# Designing a minibinder against a bacterial antirestriction protein

The target was a bacterial antirestriction protein: MTNTAIETTINRNLIADQDRLNHVEKLFGIHFPFRLEPVIYDITERMAPTYRGGYWNFYRLNSGGFYMAPEGGQTYQVSCDNYWSGELSADALGIAACLYAYSHLSFGGPEEFARQCARHYHLLREYMCEHSEVEGILGAVD

The starting minibinder was: MTREEYEEKVKDFVENNPKIKEVDDEEELIEFGEEFYKTLSREDYINFMFSYGVRELFKLFDIFR

Predicted complex (target, then binder):
Amino acid sequence: MTNTAIETTINRNLIADQDRLNHVEKLFGIHFPFRLEPVIYDITERMAPTYRGGYWNFYRLNSGGFYMAPEGGQTYQVSCDNYWSGELSADALGIAACLYAYSHLSFGGPEEFARQCARHYHLLREYMCEHSEVEGILGAVD
Amino acid sequence: MTREEYEEKVKDFVENNPKIKEVDDEEELIEFGEEFYKTLSREDYINFMFSYGVRELFKLFDIFR
Repeated sequence: MTNTAIETTINRNLIADQDRLNHVEKLFGIHFPFRLEPVIYDITERMAPTYRGGYWNFYRLNSGGFYMAPEGGQTYQVSCDNYWSGELSADALGIAACLYAYSHLSFGGPEEFARQCARHYHLLREYMCEHSEVEGILGAVD
Repeated sequence: MTREEYEEKVKDFVENNPKIKEVDDEEELIEFGEEFYKTLSREDYINFMFSYGVRELFKLFDIFR
């Protein structure tokens, strides 16, 4: 049996501040500020008691995916309802929060938005599999 | 538009949608919020979403209902 190696690297790119609204509107429309963004923040606050707000970076993935994460180089103590606890970087925390948010929102309405959340969960999970903190992120989200 | 004009539009929206006063379901409140923002021009949408966000809209809903 011959395996075909696909050399695919999923890259992220920081979305410039002036392009952020246009980008998320194209992906999620009005549901980004009303549904996705608030859920991401709520999950982050619940998982990371030391999180104190602040600026978030928005990232597009060359696969068509999207995630956001707190700016900065600090790490966070994370505790999840699945009883996992550990440390995550700001970037890994954002990935975990977005995976939770996408998963949660994929079971709700509106139907088109839920389908987009399911799609973006898959795309972000593919990126997570190449992340240096994949074990911590998996611990938090599984 | 100005902050005062925005608030007047929200007030008018609540007055024209009295079901908002009976809402105890987060999903239904979100649907009203999205319905309100669909009434705005794109320029006003961008301006007020960028400046005030969804949180301020729901505070105004609470005030006017």

All structures and binding effects described here were predicted by computation, and none was measured.

1. The first candidate carried E34D. The binder's E34 lay against target I30 and F34, hydrogen-bonded to H31 and formed a salt bridge with R35. Predicted affinity decreased sharply, and no reliable binding pose emerged. Aspartate keeps the charge but is one carbon shorter, so it probably could not reach the same partners.

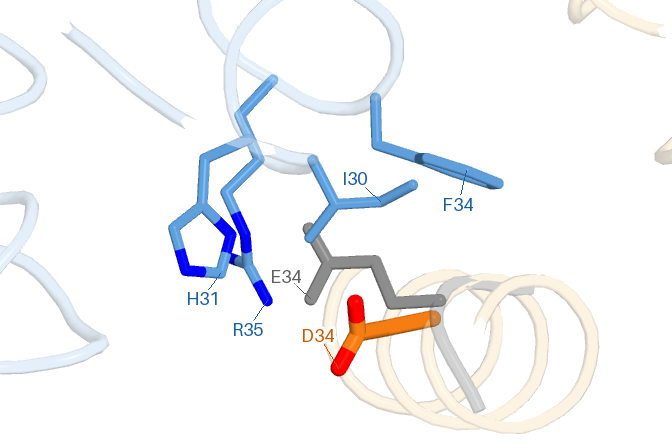
E34D overlaid on the parent's pose, with the old side chain gray, the new one orange and target I30, H31, F34 and R35 blue. Dashes in these pictures mark polar contacts in a single prediction; the text goes by what most predictions agree on, which may be fewer bonds.

2. Next came E31Q, G33Y, E34T and M49E. Besides E34's contacts, these affected E31, which grazed target R35, G33, which grazed target F34, and M49, which rested on target P33. The candidate came out far behind in the prediction and could not be placed with confidence. Losing E34's polar bonds, adding bulk or putting charge against proline could each have contributed.

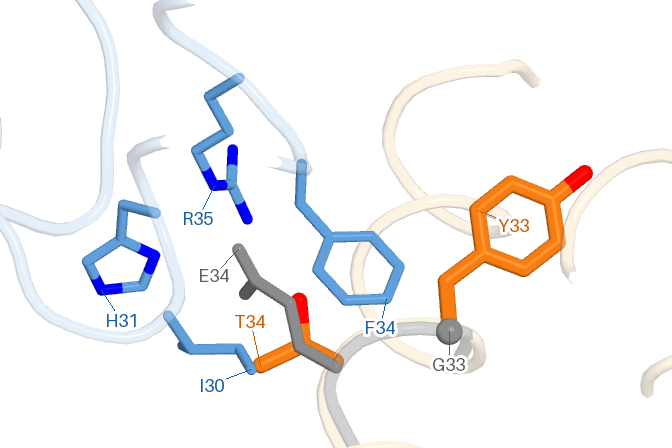
E34T and G33Y on the parent's pose, beside target I30, H31, F34 and R35.

3. L57V shortened a leucine in the binder's fifth helix that leaned on target F34. The modelled interaction got stronger, and this candidate became the parent. Valine kept the contact, while binder R55 gained a hydrogen bond to the backbone of target F34 and a contact with P38. The smaller side chain may have let the helix settle more favorably.

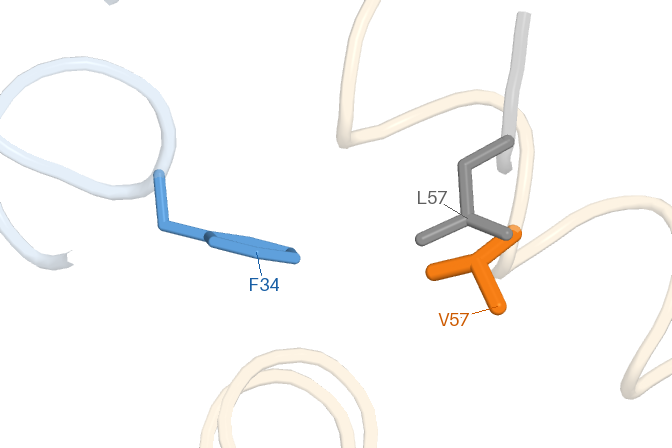
L57V beside target F34.

4. E27D, R42Q, V54L and F58P were combined. Binder E27 paired with target R35, and R42 bonded to target N22 and E25. V54 touched target P33 and F34, and F58 also met that ring. The set was predicted to be very harmful, leaving no dependable pose. Disrupted salt bridges and a proline within a helix were both plausible causes.

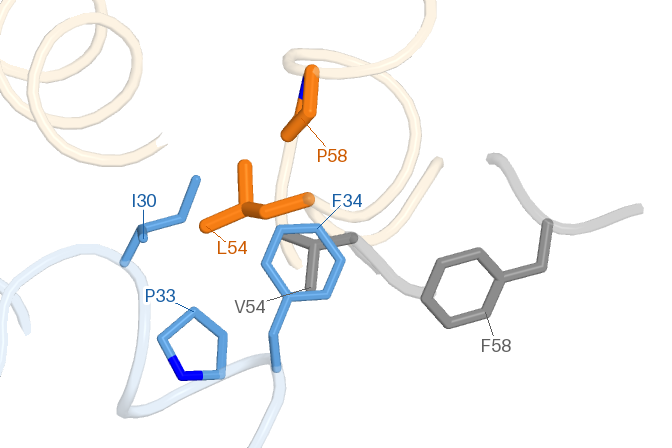
V54L and F58P near target I30, P33 and F34.

5. This candidate carried Y37M, M49L, V54A and F58L. In the parent, Y37 touched target I30 and F34, M49 now touched target L21, V54 met target P33 and F34, and F58 met target F34. Predicted affinity increased, and all four substitutions passed into the new parent. M37 and A54 kept their predecessors' partners, L49 contacted target P33, and L58 only brushed target F34. Smaller nonpolar side chains may have fitted this patch better, though no single substitution could be credited.

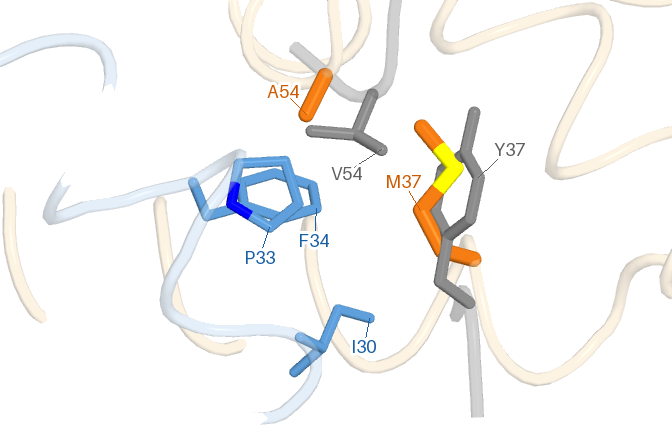
V54A and Y37M around target I30, P33 and F34.

6. Y6F removed a hydroxyl from a first-helix binder residue with no lasting target contact. The modelled interaction got weaker. F6 also stayed off the target, but binder K38 gained a contact with target I30 as M37 lost its own, and R55 stopped resting against target F34. The effect was presumably indirect, and the contacts did not reveal its origin.

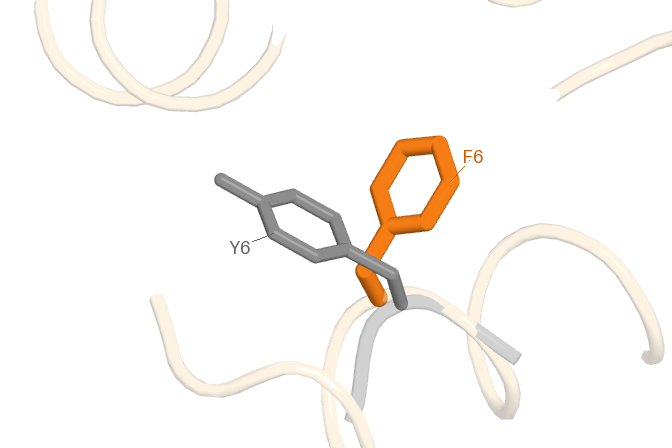
Y6F, with no target residue close enough to draw.

7. F32Y, L49M, A54V and R55K came together. Binder F32 had no regular partner, L49 touched target P33, A54 touched target P33 and F34, and R55 met target F34 and P38. The candidate came out far behind in the prediction. Y32 stayed uninvolved, M49 reached target L21 and P33, and V54 kept alanine's partners, but K55 retained only P38. Losing arginine's hydrogen bond to the F34 backbone was a likely factor, although it was not tested alone.

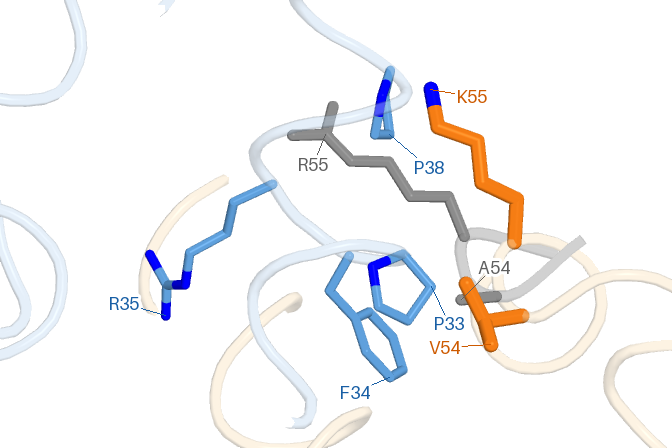
R55K and A54V near target P33, F34, R35 and P38.

8. N16K added a positive charge to the binder's first helix, where asparagine made no persistent target contact. It was predicted to be harmless but offered no gain, so the parent stayed. Lysine found no partner either, which probably explained the indifference.

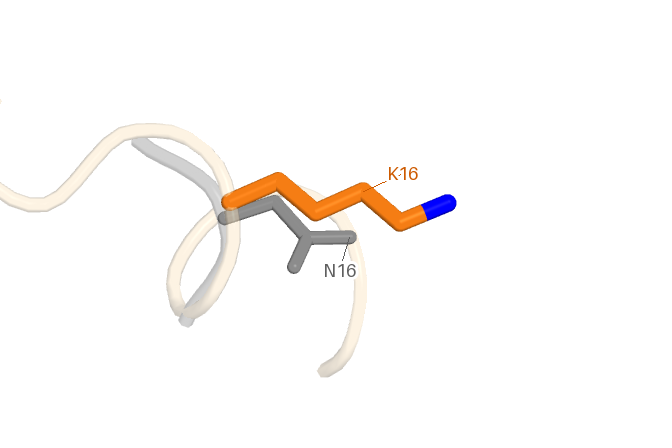
N16K, with no target residue within drawing range.

9. The next set was E27T, I30W, R42M and A54M. Binder E27 and R42 formed salt bridges with target R35 and E25, binder I30 lay against target F34 and R35, and A54 met target P33 and F34. Predicted affinity decreased steeply, with no trustworthy pose. Removing both charges while enlarging two interface residues probably cost attraction and fit together.

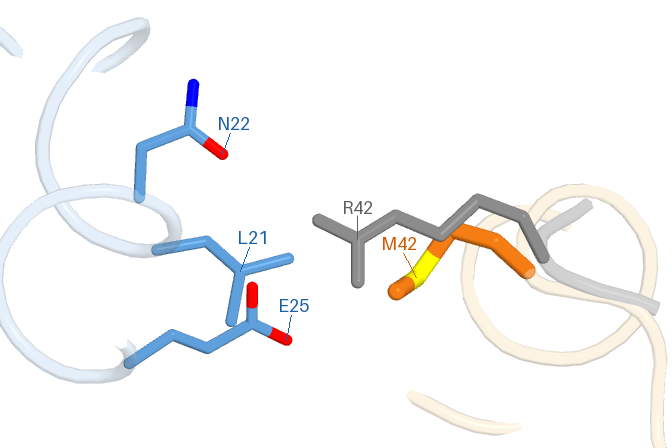
R42M on the parent's pose, beside target L21, N22 and E25.

10. I30Q replaced the isoleucine in the binder's third helix that sat against target F34 and R35. The modelled interaction got much weaker, and the binder's placement became uncertain. Flexible, polar glutamine was probably a poor match for an aromatic ring and the hydrocarbon stretch of an arginine.

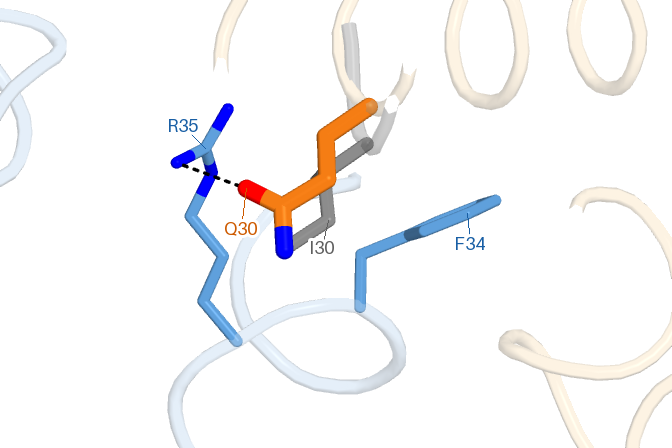
I30Q beside target F34 and R35.

11. D25T removed a negative charge from a binder loop position that had no stable contact with the target. Predicted affinity was essentially unchanged, and the substitution was not kept. Threonine likewise stayed out of the interface, suggesting that this charge mattered little there.

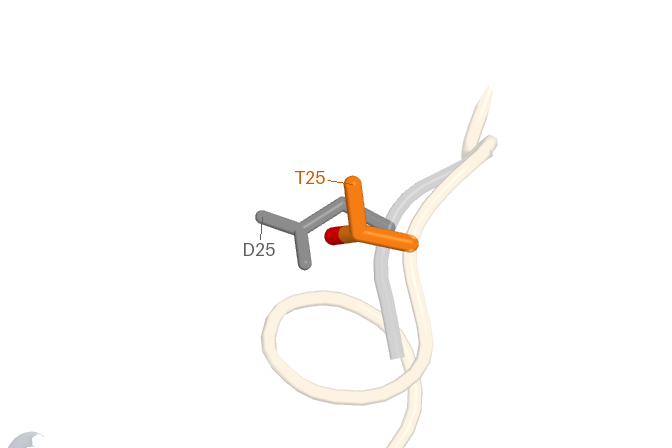
D25T, with no target residue near enough to show.

12. L58Y put an aromatic ring back where the binder's leucine only skimmed target F34. The candidate came out behind in the prediction. Tyrosine made fuller contact with F34, but binder I30 and R55 no longer rested against that residue. The larger side chain seemingly gained its contact at their expense.

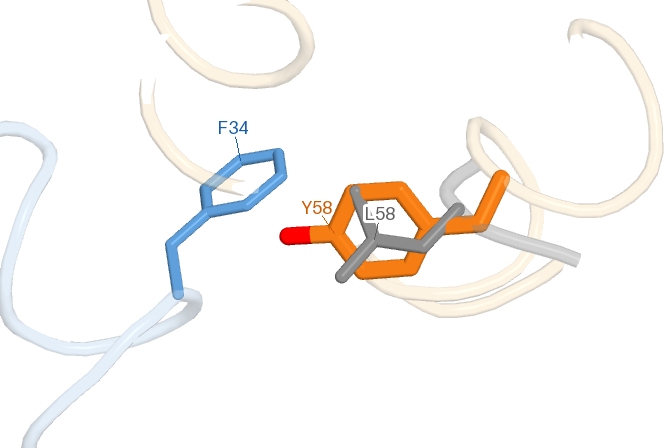
L58Y next to target F34.

13. I30E introduced an acid where the binder's isoleucine met target F34 and R35. It was predicted to be strongly harmful, and no convincing complex formed. Glutamate could in principle pair with R35, but this result and I30Q both suggested that the site needed nonpolar surface.

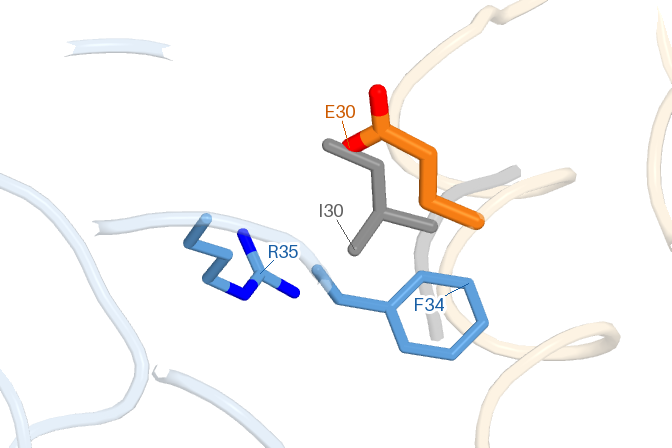
I30E beside target F34 and R35.

14. E34Y, M37I, I46L and R55I were tried together. Binder E34 and M37 shared target I30 and F34, I46 touched target L21, and R55 engaged target F34 and P38. The modelled interaction got far weaker, with no credible pose. Losing E34's bonds to target H31 and R35, along with R55's bond to the target backbone, may have mattered most.

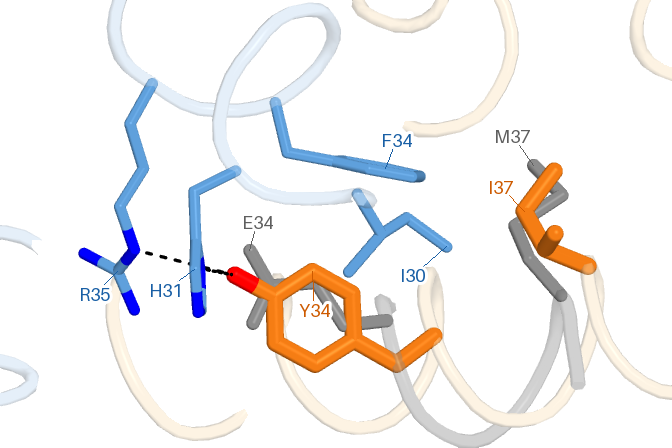
E34Y and M37I near target I30, H31, F34 and R35.

15. This candidate carried E27P, E34H, R42L and Y45S. Binder E27 and E34 paired with target R35, R42 bonded to target N22 and E25, and Y45 leaned on target I30. It came out far behind in the prediction, its binding position unresolved. Every salt-bridging residue at the binder's interface had gone, and proline may also have disturbed the third helix.

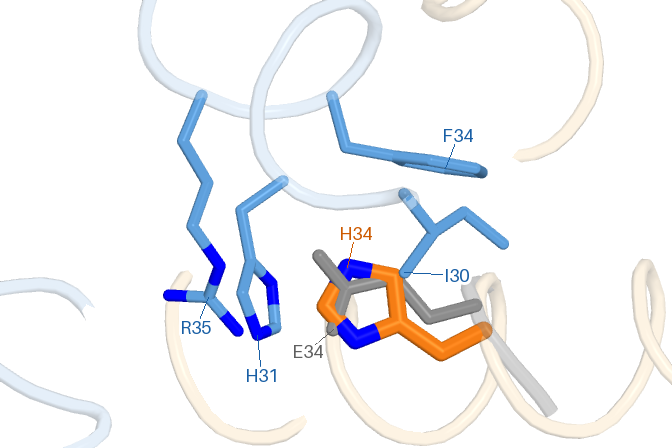
E34H on the parent's pose, beside target I30, H31, F34 and R35.

16. A54M alone lengthened the small binder residue facing target P33 and F34. Predicted affinity decreased greatly, and the binder could not be positioned reliably. Alanine and valine had both been accommodated here, so methionine probably exceeded the available room.

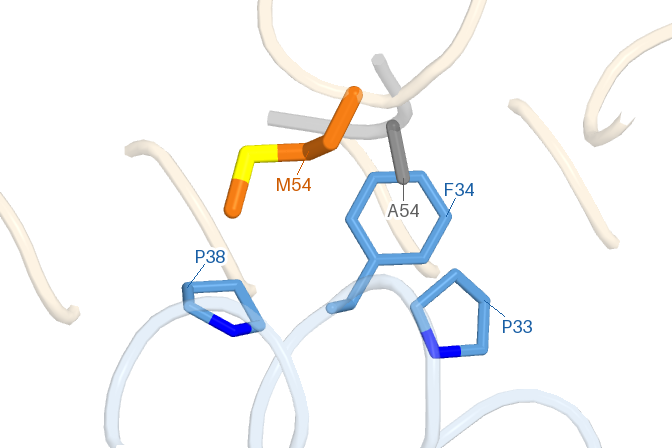
A54M near target P33, F34 and P38.

17. E27N, I30L, G33F and R42K followed. Binder E27 paired with target R35, binder I30 touched target F34 and R35, G33 grazed the same ring, and R42 bonded to target N22 and E25. The combination was predicted to be very harmful and gave no clear pose. A lost charge or crowding near target F34 could have been responsible, though the milder swaps could not be cleared.

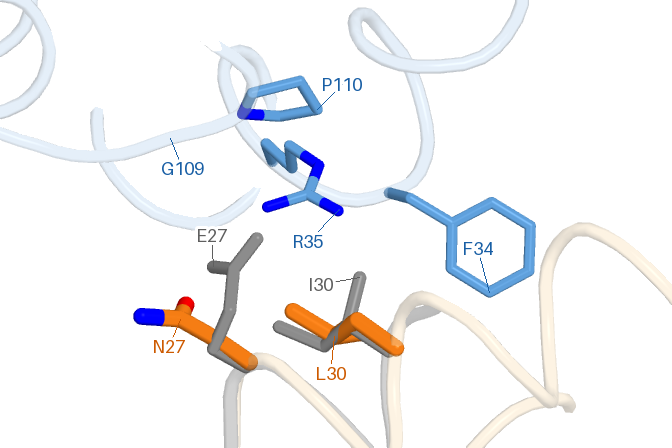
I30L and E27N on the parent's pose, with target F34, R35, G109 and P110.

18. Another candidate combined E27L, E34K, Y45W and A54V. Both binder glutamates paired with target R35, Y45 touched target I30, and A54 met target P33 and F34. The modelled interaction got much weaker, without a dependable arrangement. Target R35 lost both acidic partners, and the new lysine may have repelled it.

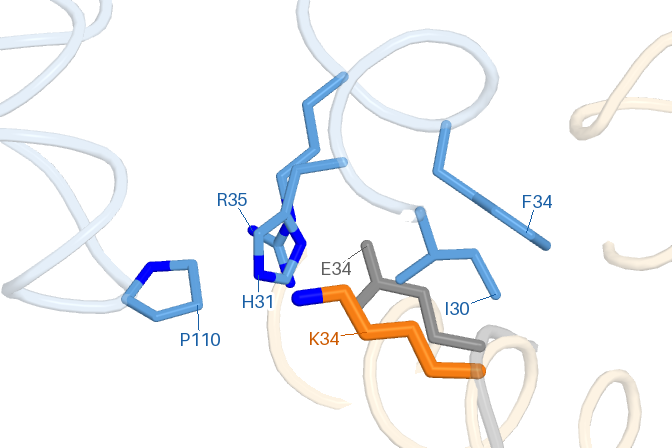
E34K on the parent's pose, with target I30, H31, F34, R35 and P110.

19. G33F alone placed a ring on the binder's third helix, where glycine had lightly touched target F34. Predicted affinity decreased sharply, and no well-defined pose remained. Glycine probably left space for the target's ring, which would also fit the earlier candidates with tyrosine or phenylalanine here.

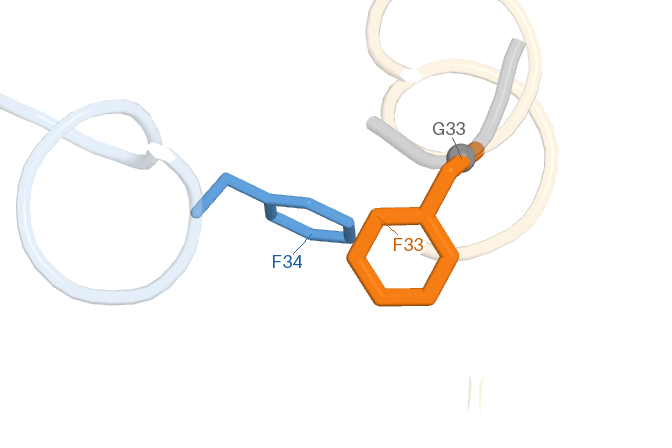
G33F on the parent's pose, beside target F34.

The best design was candidate 5, which carried Y37M, M49L, V54A, L57V and F58L. It came out far ahead of the starting design in the prediction, with a confidently modelled interface.

Its sequence was: MTREEYEEKVKDFVENNPKIKEVDDEEELIEFGEEFMKTLSREDYINFLFSYGAREVLKLFDIFR

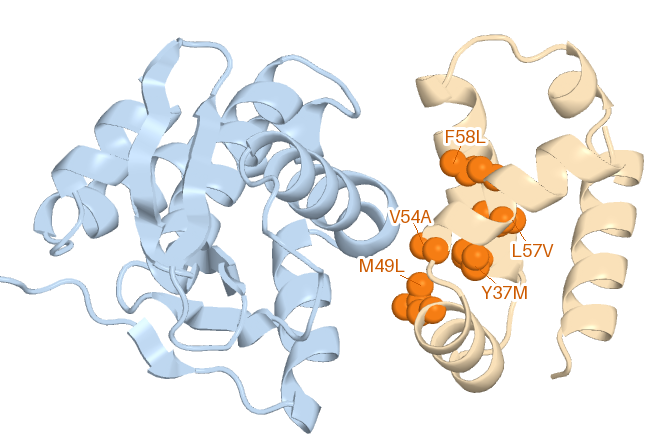
The final complex, with the target pale blue, the binder pale orange and side chains that differ from the start as orange spheres.

The predictions favored a binder that surrounded target I30, P33 and F34 with nonpolar side chains of modest size. Binder I30, M37, L49, A54 and V57 covered that patch, with Y45 also on target I30 and I46 on target L21. Space appeared to matter as much as contact: glycine suited binder position 33, alanine fitted at 54, and valine did better than leucine at 57.

Around this core, the favored design kept long, charged side chains. Binder E27 and E34 paired with target R35, E34 also bonded to target H31, R42 engaged target N22 and E25, and R55 reached the backbone of target F34. Only E34 was tested alone, and even aspartate could not replace it. The predictions argued against stripping these charges, making binder position 30 polar, or crowding target F34 with bulky residues at binder positions 33, 54 and, less severely, 58.